# Nanobody mutations at the surface of endoribonuclease YbeY

The nanobody covered a face of endoribonuclease YbeY, from unclassified Planctomycetota, where strands bearing hydrophobic and acidic side chains meet a helix. All structures were modeled, so every binding effect described here is a prediction, not a measurement.

Target sequence: MRIEVSFDVPADLNAEEARRAAEAALAHGGRSDGQLAIIFVSDETLAGLHGRFLGDPSRTDVMAFDLSDEEGAEFEVYISVDRAREVSASRSVSLQRELALYLVHGTLHLCGHDDHDEDARASMRRAETTIMDSLGYPRDDAPHEYASE

Starting nanobody: DVQLVESGGGLVQPGGSLRLSCAASGRSIRLFTTGWFRQAPGKAREFVVAIGPLGWTYDAVSLEGRFTISRDNAKNTVYLQINSLRPEDTAVYYCASTSRILVDDVVEEEDMDYWGQGTLVTVSS

Structure prediction before any mutation:
Amino acid sequence: MRIEVSFDVPADLNAEEARRAAEAALAHGGRSDGQLAIIFVSDETLAGLHGRFLGDPSRTDVMAFDLSDEEGAEFEVYISVDRAREVSASRSVSLQRELALYLVHGTLHLCGHDDHDEDARASMRRAETTIMDSLGYPRDDAPHEYASE
Amino acid sequence: DVQLVESGGGLVQPGGSLRLSCAASGRSIRLFTTGWFRQAPGKAREFVVAIGPLGWTYDAVSLEGRFTISRDNAKNTVYLQINSLRPEDTAVYYCASTSRILVDDVVEEEDMDYWGQGTLVTVSS
């Protein structure tokens, strides 16, 4: 999987760390072909994209898009730095850890996970925990709640 | 750095059509907002149309949908289809691009980081 990291706004998670987190999530999800872009954005930008593509301008943490066609897999994950900063401060975890979690969460959606029911949500949280542990990030004392899922 | 090279300009009759190309090199413009501005003789350069991430398009309202933008990521190229050409469409057309994600409906020159040299479109009167 070719991984590109882009910063529309500055983030405390650098490109190498972001690429490593994406690789761990893809390996867990069994995805090896195609392209993945990880894009760090502001709340304003992500809300604008949310409104344009989902008809809902409310704030969200992360958006994942499957843009695959007959030429191959093409994935994009947009991560709110502002939302991660807010949540990390309120939960007393590092911003880097929260950004990595959003990245892993969005990438798992592209690997076929969902969290629309209790069983799927539990499976996704177990996958997140496994991947975040492998990256060396500390566990959260309470389950994460994503803003607009 | 990104380099943008326009092509496809020329002389056309009113009511005709023309397709302009903007070939990008140096970096992929897949995640960029890339589009077209034009400058008629003696006038300020004005926005025409752009295409951004996820294929979202931005159109100048005054152009009545006669300008259609598309992107070919495999060729790293953006196209401008101009239909129903009018003498007032005579201008130098510039390709411009930015790595910033633009969420406002209004696209301005100041939003763009990279510019091509321009290609002349002349509509005979």

Numbering is sequential along each chain, without an antibody scheme. Each mutant was made from the incumbent, the best design so far, and compared with it.

## R to M at position 30

Binder R30, in CDR1, formed salt bridges with target E4, E74 and E76. The methionine mutant ranked lower and was discarded. It could not be placed reliably, leaving the cause unresolved.

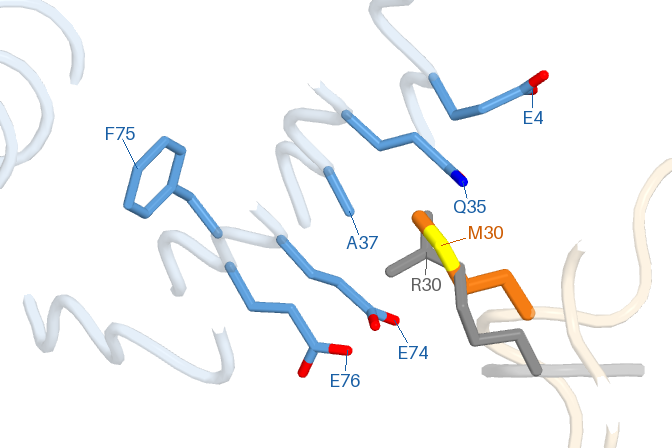
R to M at position 30 near target E4, E74 and E76, with the old side chain gray, the new one orange and target residues blue. Throughout, dashed lines are the polar contacts of just the one model drawn; the description keeps to bonds found in a majority of the models.

## G to R at position 55, V to F at 103, D to G at 104

Binder G55 (CDR2) had no stable contact. In CDR3, V103 rested on target T45, and D104 lay near the like-charged target E44. The calculation favored this mutant, which became the incumbent.

R55 formed salt bridges with target D69 and E74 and hydrogen-bonded to the L67 backbone. F103 covered target T45, G48 and L49, while both F103 and G104 made backbone hydrogen bonds with target R52. Charge pairing, broader packing and reduced repulsion may all have contributed.

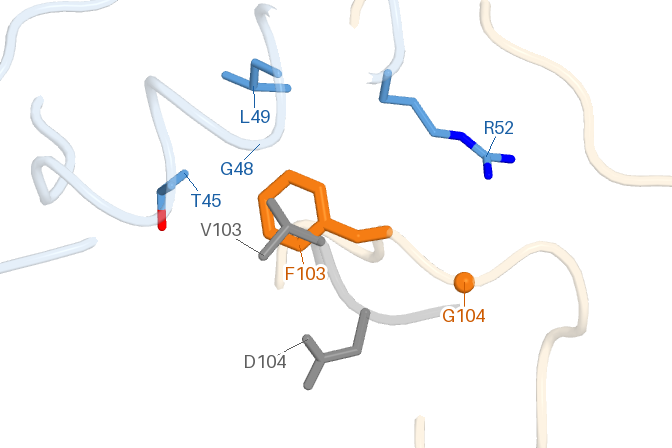
V to F at position 103 and D to G at 104, with target T45, G48, L49 and R52.

## S to E at position 28, L to R at 31

Binder S28 hydrogen-bonded to target E4, and L31 lay against target A37 and I39. The pair came out behind in the prediction and was dropped. No dependable pose emerged; an acid beside E4 or a charge on the hydrophobic patch could have been responsible.

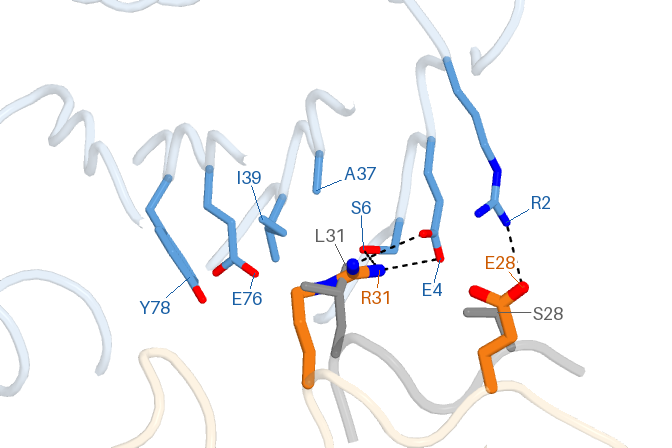
S to E at position 28 and L to R at 31, with target E4, A37 and I39.

## L to T at position 31

Threonine replaced the leucine contacting target A37 and I39. The ranking was essentially unchanged, so leucine stayed. In a shifted pose, T31 hydrogen-bonded to target D8 and touched Y78, perhaps offsetting the lost packing.

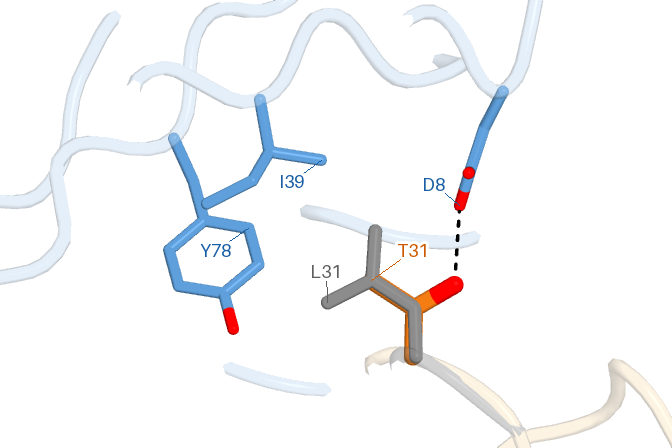
L to T at position 31, with the old binder overlaid on the new pose, near target D8, I39 and Y78.

## L to F at position 31

The same leucine, against target A37 and I39, became phenylalanine. This mutant was inferior by the score and was rejected. Its placement was uncertain, though the rigid ring may have been too bulky for the strand surface.

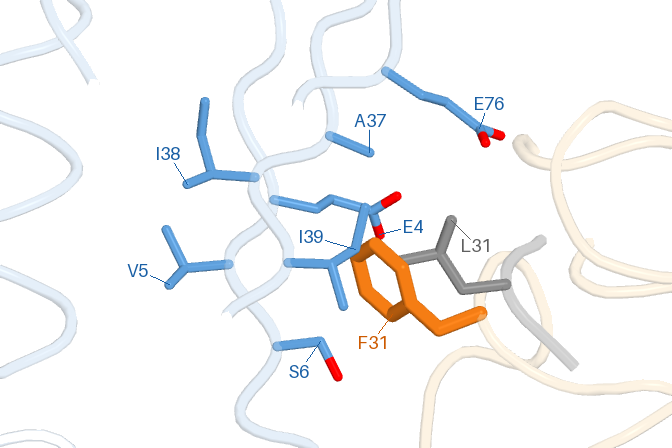
L to F at position 31, with target A37 and I39.

## P to N at position 53

Binder P53, in CDR2, only grazed target E76 and Y78. Asparagine brought a predicted gain and was carried forward. It hydrogen-bonded to target Y78, an interaction unavailable to proline's side chain and a likely source of the benefit.

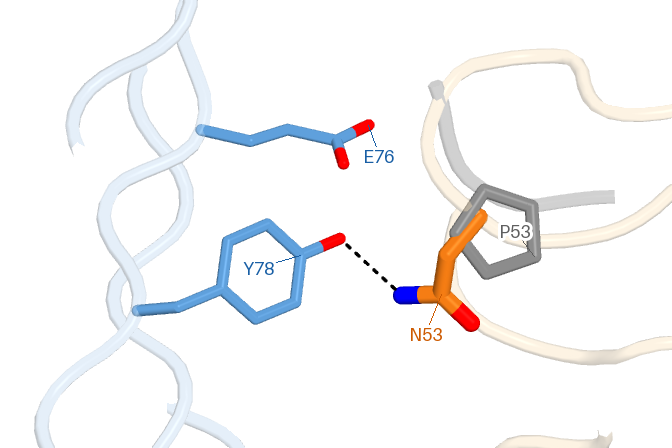
P to N at position 53, with target E76 and Y78.

## I to E at position 101, D to R at 105

In CDR3, I101 contacted target D8 and T45, and D105 formed a salt bridge with target R52. The mutant ranked far lower and was abandoned. E101 retained only D8, and R105 had no stable partner. Each mutation put a charge near a like charge, so either may have caused repulsion.

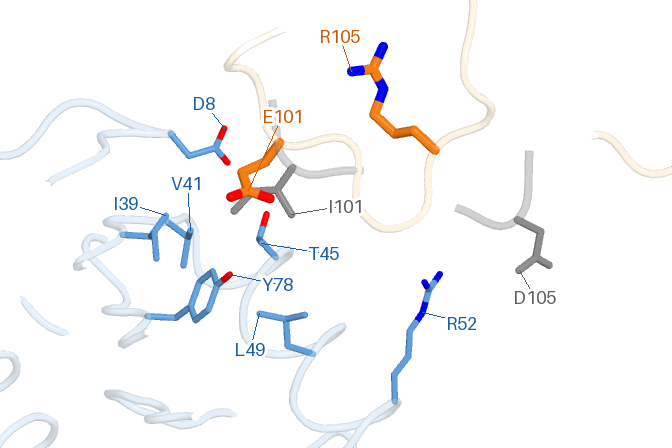
I to E at position 101 and D to R at 105, with target D8, T45 and R52.

## S to N at position 28, R to S at 55, W to M at 56

Binder S28 brushed target E4, R55 engaged target L67, D69 and E74, and W56 lay against target R52 and F53. The calculation disfavored the combination, and the incumbent stood. M56 kept the tryptophan's partners, whereas N28 and S55 had no lasting contacts. The missing salt bridges were a plausible cause, though not an isolated one.

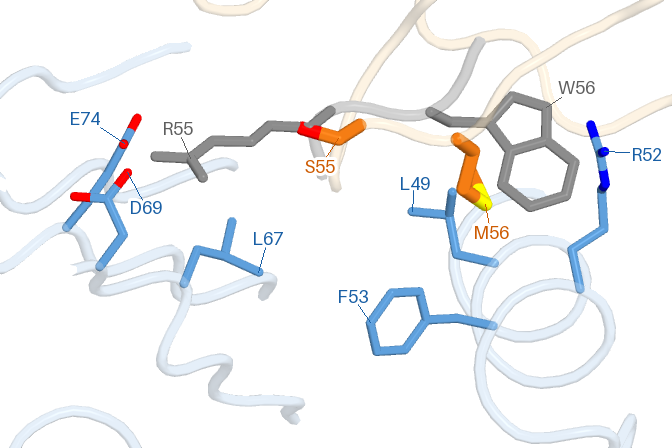
R to S at position 55 and W to M at 56, with target R52, F53, D69 and E74.

## L to S at position 54

Binder L54 nestled among target F53, F65, E76 and Y78, with a backbone hydrogen bond to E76. Serine produced a predicted loss and was not kept. It added a hydrogen bond to E76 but packed only against F53, suggesting that polar bonding could not replace filling this aromatic pocket.

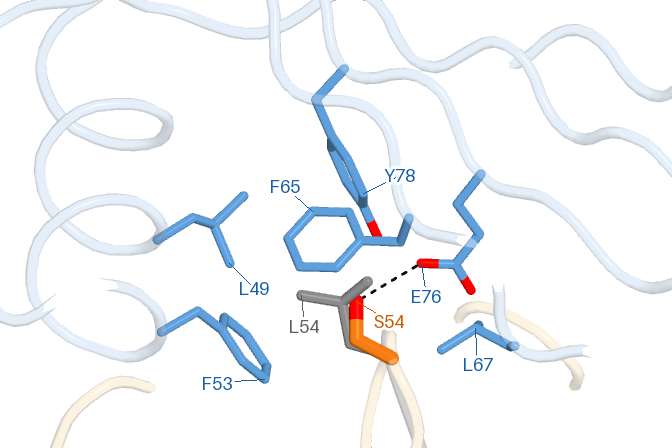
L to S at position 54, with target F53, F65, E76 and Y78.

## I to T at position 101

Binder I101 touched target D8 and T45. Threonine ranked about level, so isoleucine remained. T101 still contacted T45 and hydrogen-bonded to D8, possibly compensating for its smaller nonpolar surface.

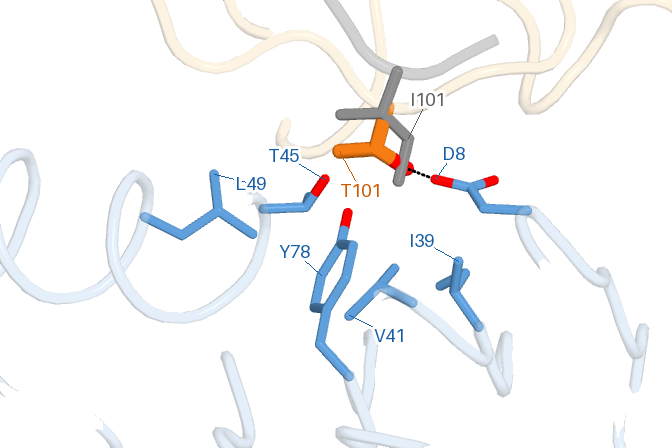
I to T at position 101, with target D8 and T45.

## R to G at position 55

This reversion removed the arginine that bonded with target D69, E74 and the L67 backbone. It came out far behind in the prediction, and arginine was retained. No reliable pose was found. As a lone mutation, it showed the importance of R55, probably as a counter-charge to the acidic patch.

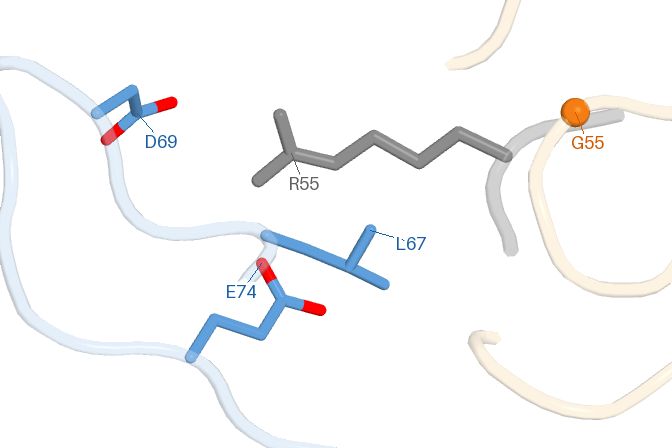
R to G at position 55, with target L67, D69 and E74.

## R to S at position 55, D to I at 105

Binder R55 paired with target D69 and E74, and D105 with target R52. The mutant was far inferior by the score and was set aside. Its binding mode was unresolved, plausibly because both sets of salt bridges were removed together.

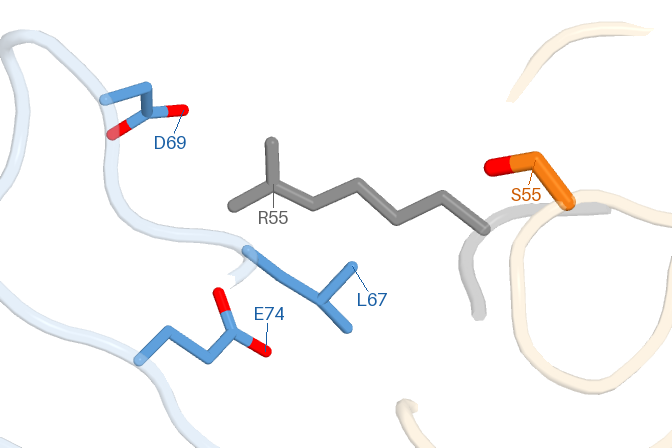
R to S at position 55, with target L67, D69 and E74.

## I to V at position 101

Valine shortened the isoleucine that met target D8 and T45. The mutant came out ahead in the prediction and became the incumbent. V101 kept both partners, reached target L49 and Y78, and made a backbone hydrogen bond with D8. A smaller, still nonpolar side chain may have let the loop settle closer.

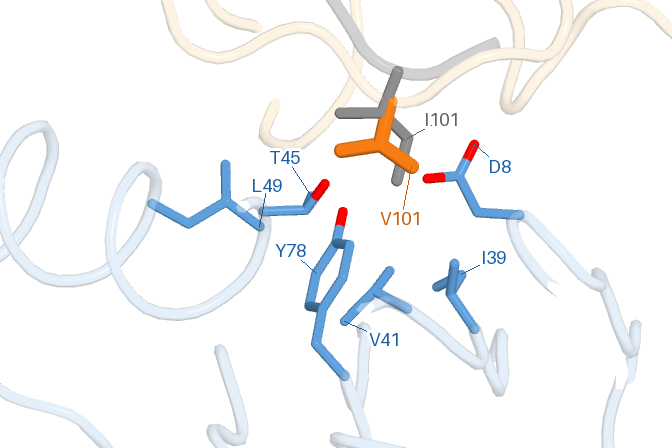
I to V at position 101, with target D8, T45, L49 and Y78.

## S to G at position 28, L to P at 54, R to D at 55

Binder S28 skimmed target E4, L54 filled the aromatic pocket, and R55 paired with target D69 and E74. A large predicted loss ruled this mutant out. No trustworthy pose formed. Proline may have distorted CDR2, and aspartate may have repelled the target's acids.

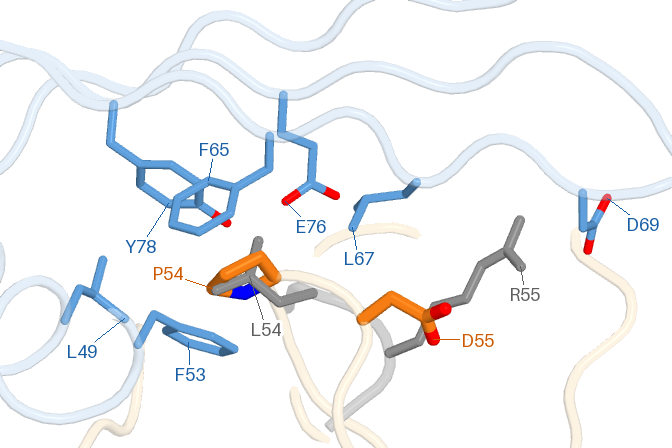
L to P at position 54 and R to D at 55, with target F53, F65, D69 and Y78.

## L to E at position 31, R to S at 55, Y to F at 58

Binder L31 contacted target A37, R55 engaged the acidic patch, and Y58 leaned on target R52. The calculation strongly disfavored the mutant, leaving the incumbent in place. Its pose was uncertain. Losing R55 might have sufficed, so the other mutations could not be judged.

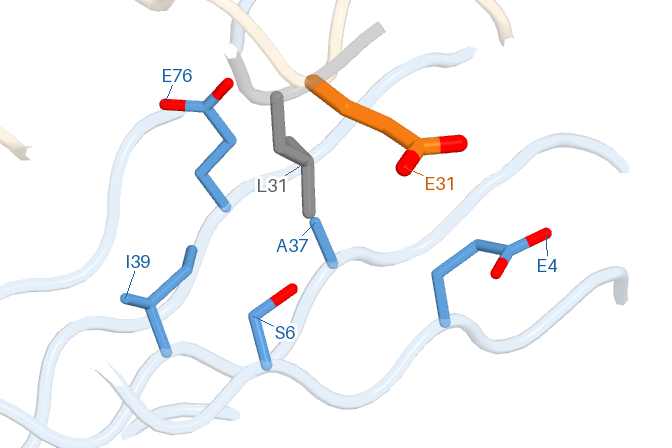
L to E at position 31, with target E4, A37 and I39.

## F to I at position 103, G to K at 104, D to E at 105

Binder F103 spanned target E44, T45, G48 and L49, and all three residues bonded with target R52. The score was about the same, and the mutations were not adopted. I103 kept T45 and L49, while K104 and E105 only brushed R52. The contacts did not explain why these losses were tolerated.

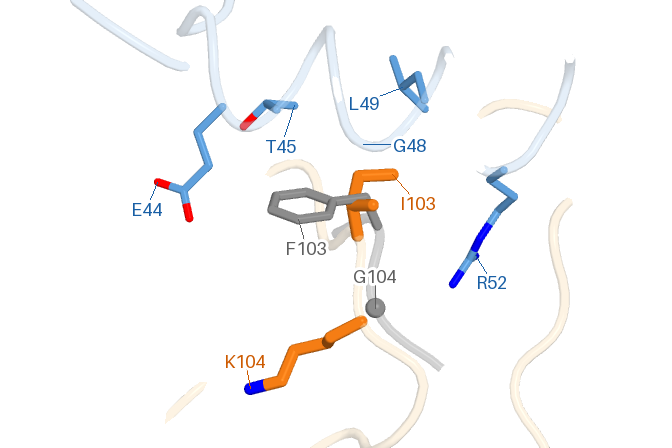
F to I at position 103 and G to K at 104, with target T45, L49 and R52.

## R to V at position 30, V to T at 106

Binder R30 formed salt bridges with target E4 and E74; V106, in CDR3, had no stable contact. This mutant was superior by the score and was adopted.

V30 lay against target E4 and Q35, L31 moved from target A37 toward V5 and S6, and T106 remained unengaged. Compact valine may have seated CDR1 better, although the two mutations were not separated. Methionine's earlier loss, in a design lacking R55, therefore did not imply a general need for charge here.

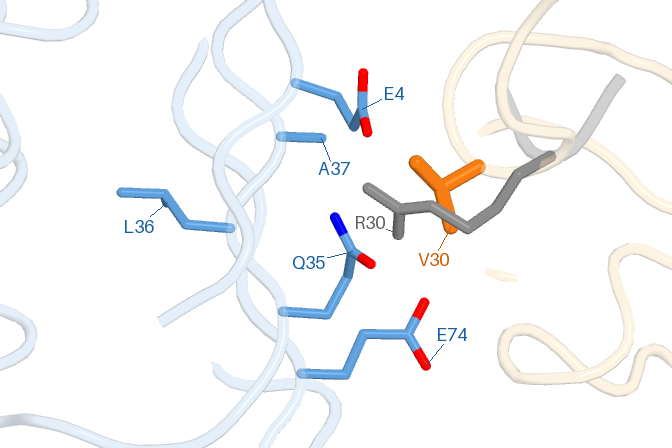
R to V at position 30, with target E4, Q35 and E74.

## What the predictions favor against YbeY

That last mutant was the overall best, ranking far higher than the start with a confidently modeled interface. It carried V30, N53, R55, V101, F103, G104 and T106.

Final nanobody: DVQLVESGGGLVQPGGSLRLSCAASGRSIVLFTTGWFRQAPGKAREFVVAIGNLRWTYDAVSLEGRFTISRDNAKNTVYLQINSLRPEDTAVYYCASTSRVLFGDTVEEEDMDYWGQGTLVTVSS

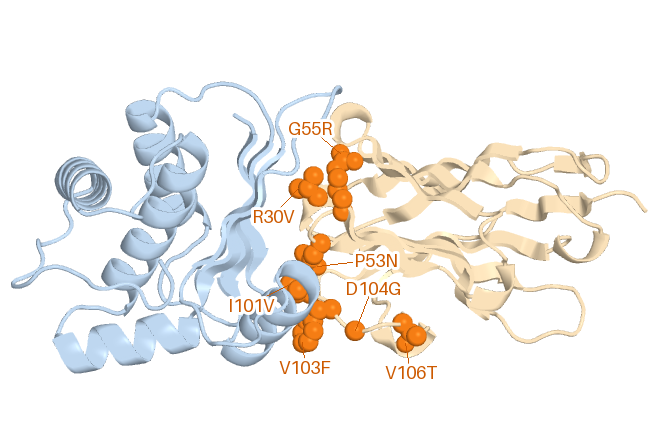
The final complex, with the target pale blue, the binder pale orange and side chains that differ from the start as orange spheres.

The predictions favored an interface centered on CDR2: a hydrogen-bonding side chain at 53 for target Y78, leucine at 54 in the aromatic pocket, and arginine at 55 facing target E74, which framework R71 and N73 also engaged. Binder W56 covered target R52 and F53.

In CDR3, the calculation preferred a small nonpolar residue at 101 and accepted phenylalanine or isoleucine at 103 against the target helix; mutants without an acid at 105, near target R52, ranked far lower, though always with another mutation. CDR1 fared best with valine at 30 and leucine or threonine at 31. The predictions argued against losing R55, serine at 54 and phenylalanine at 31 and, less directly, against charge at 31 or an acid beside target D8.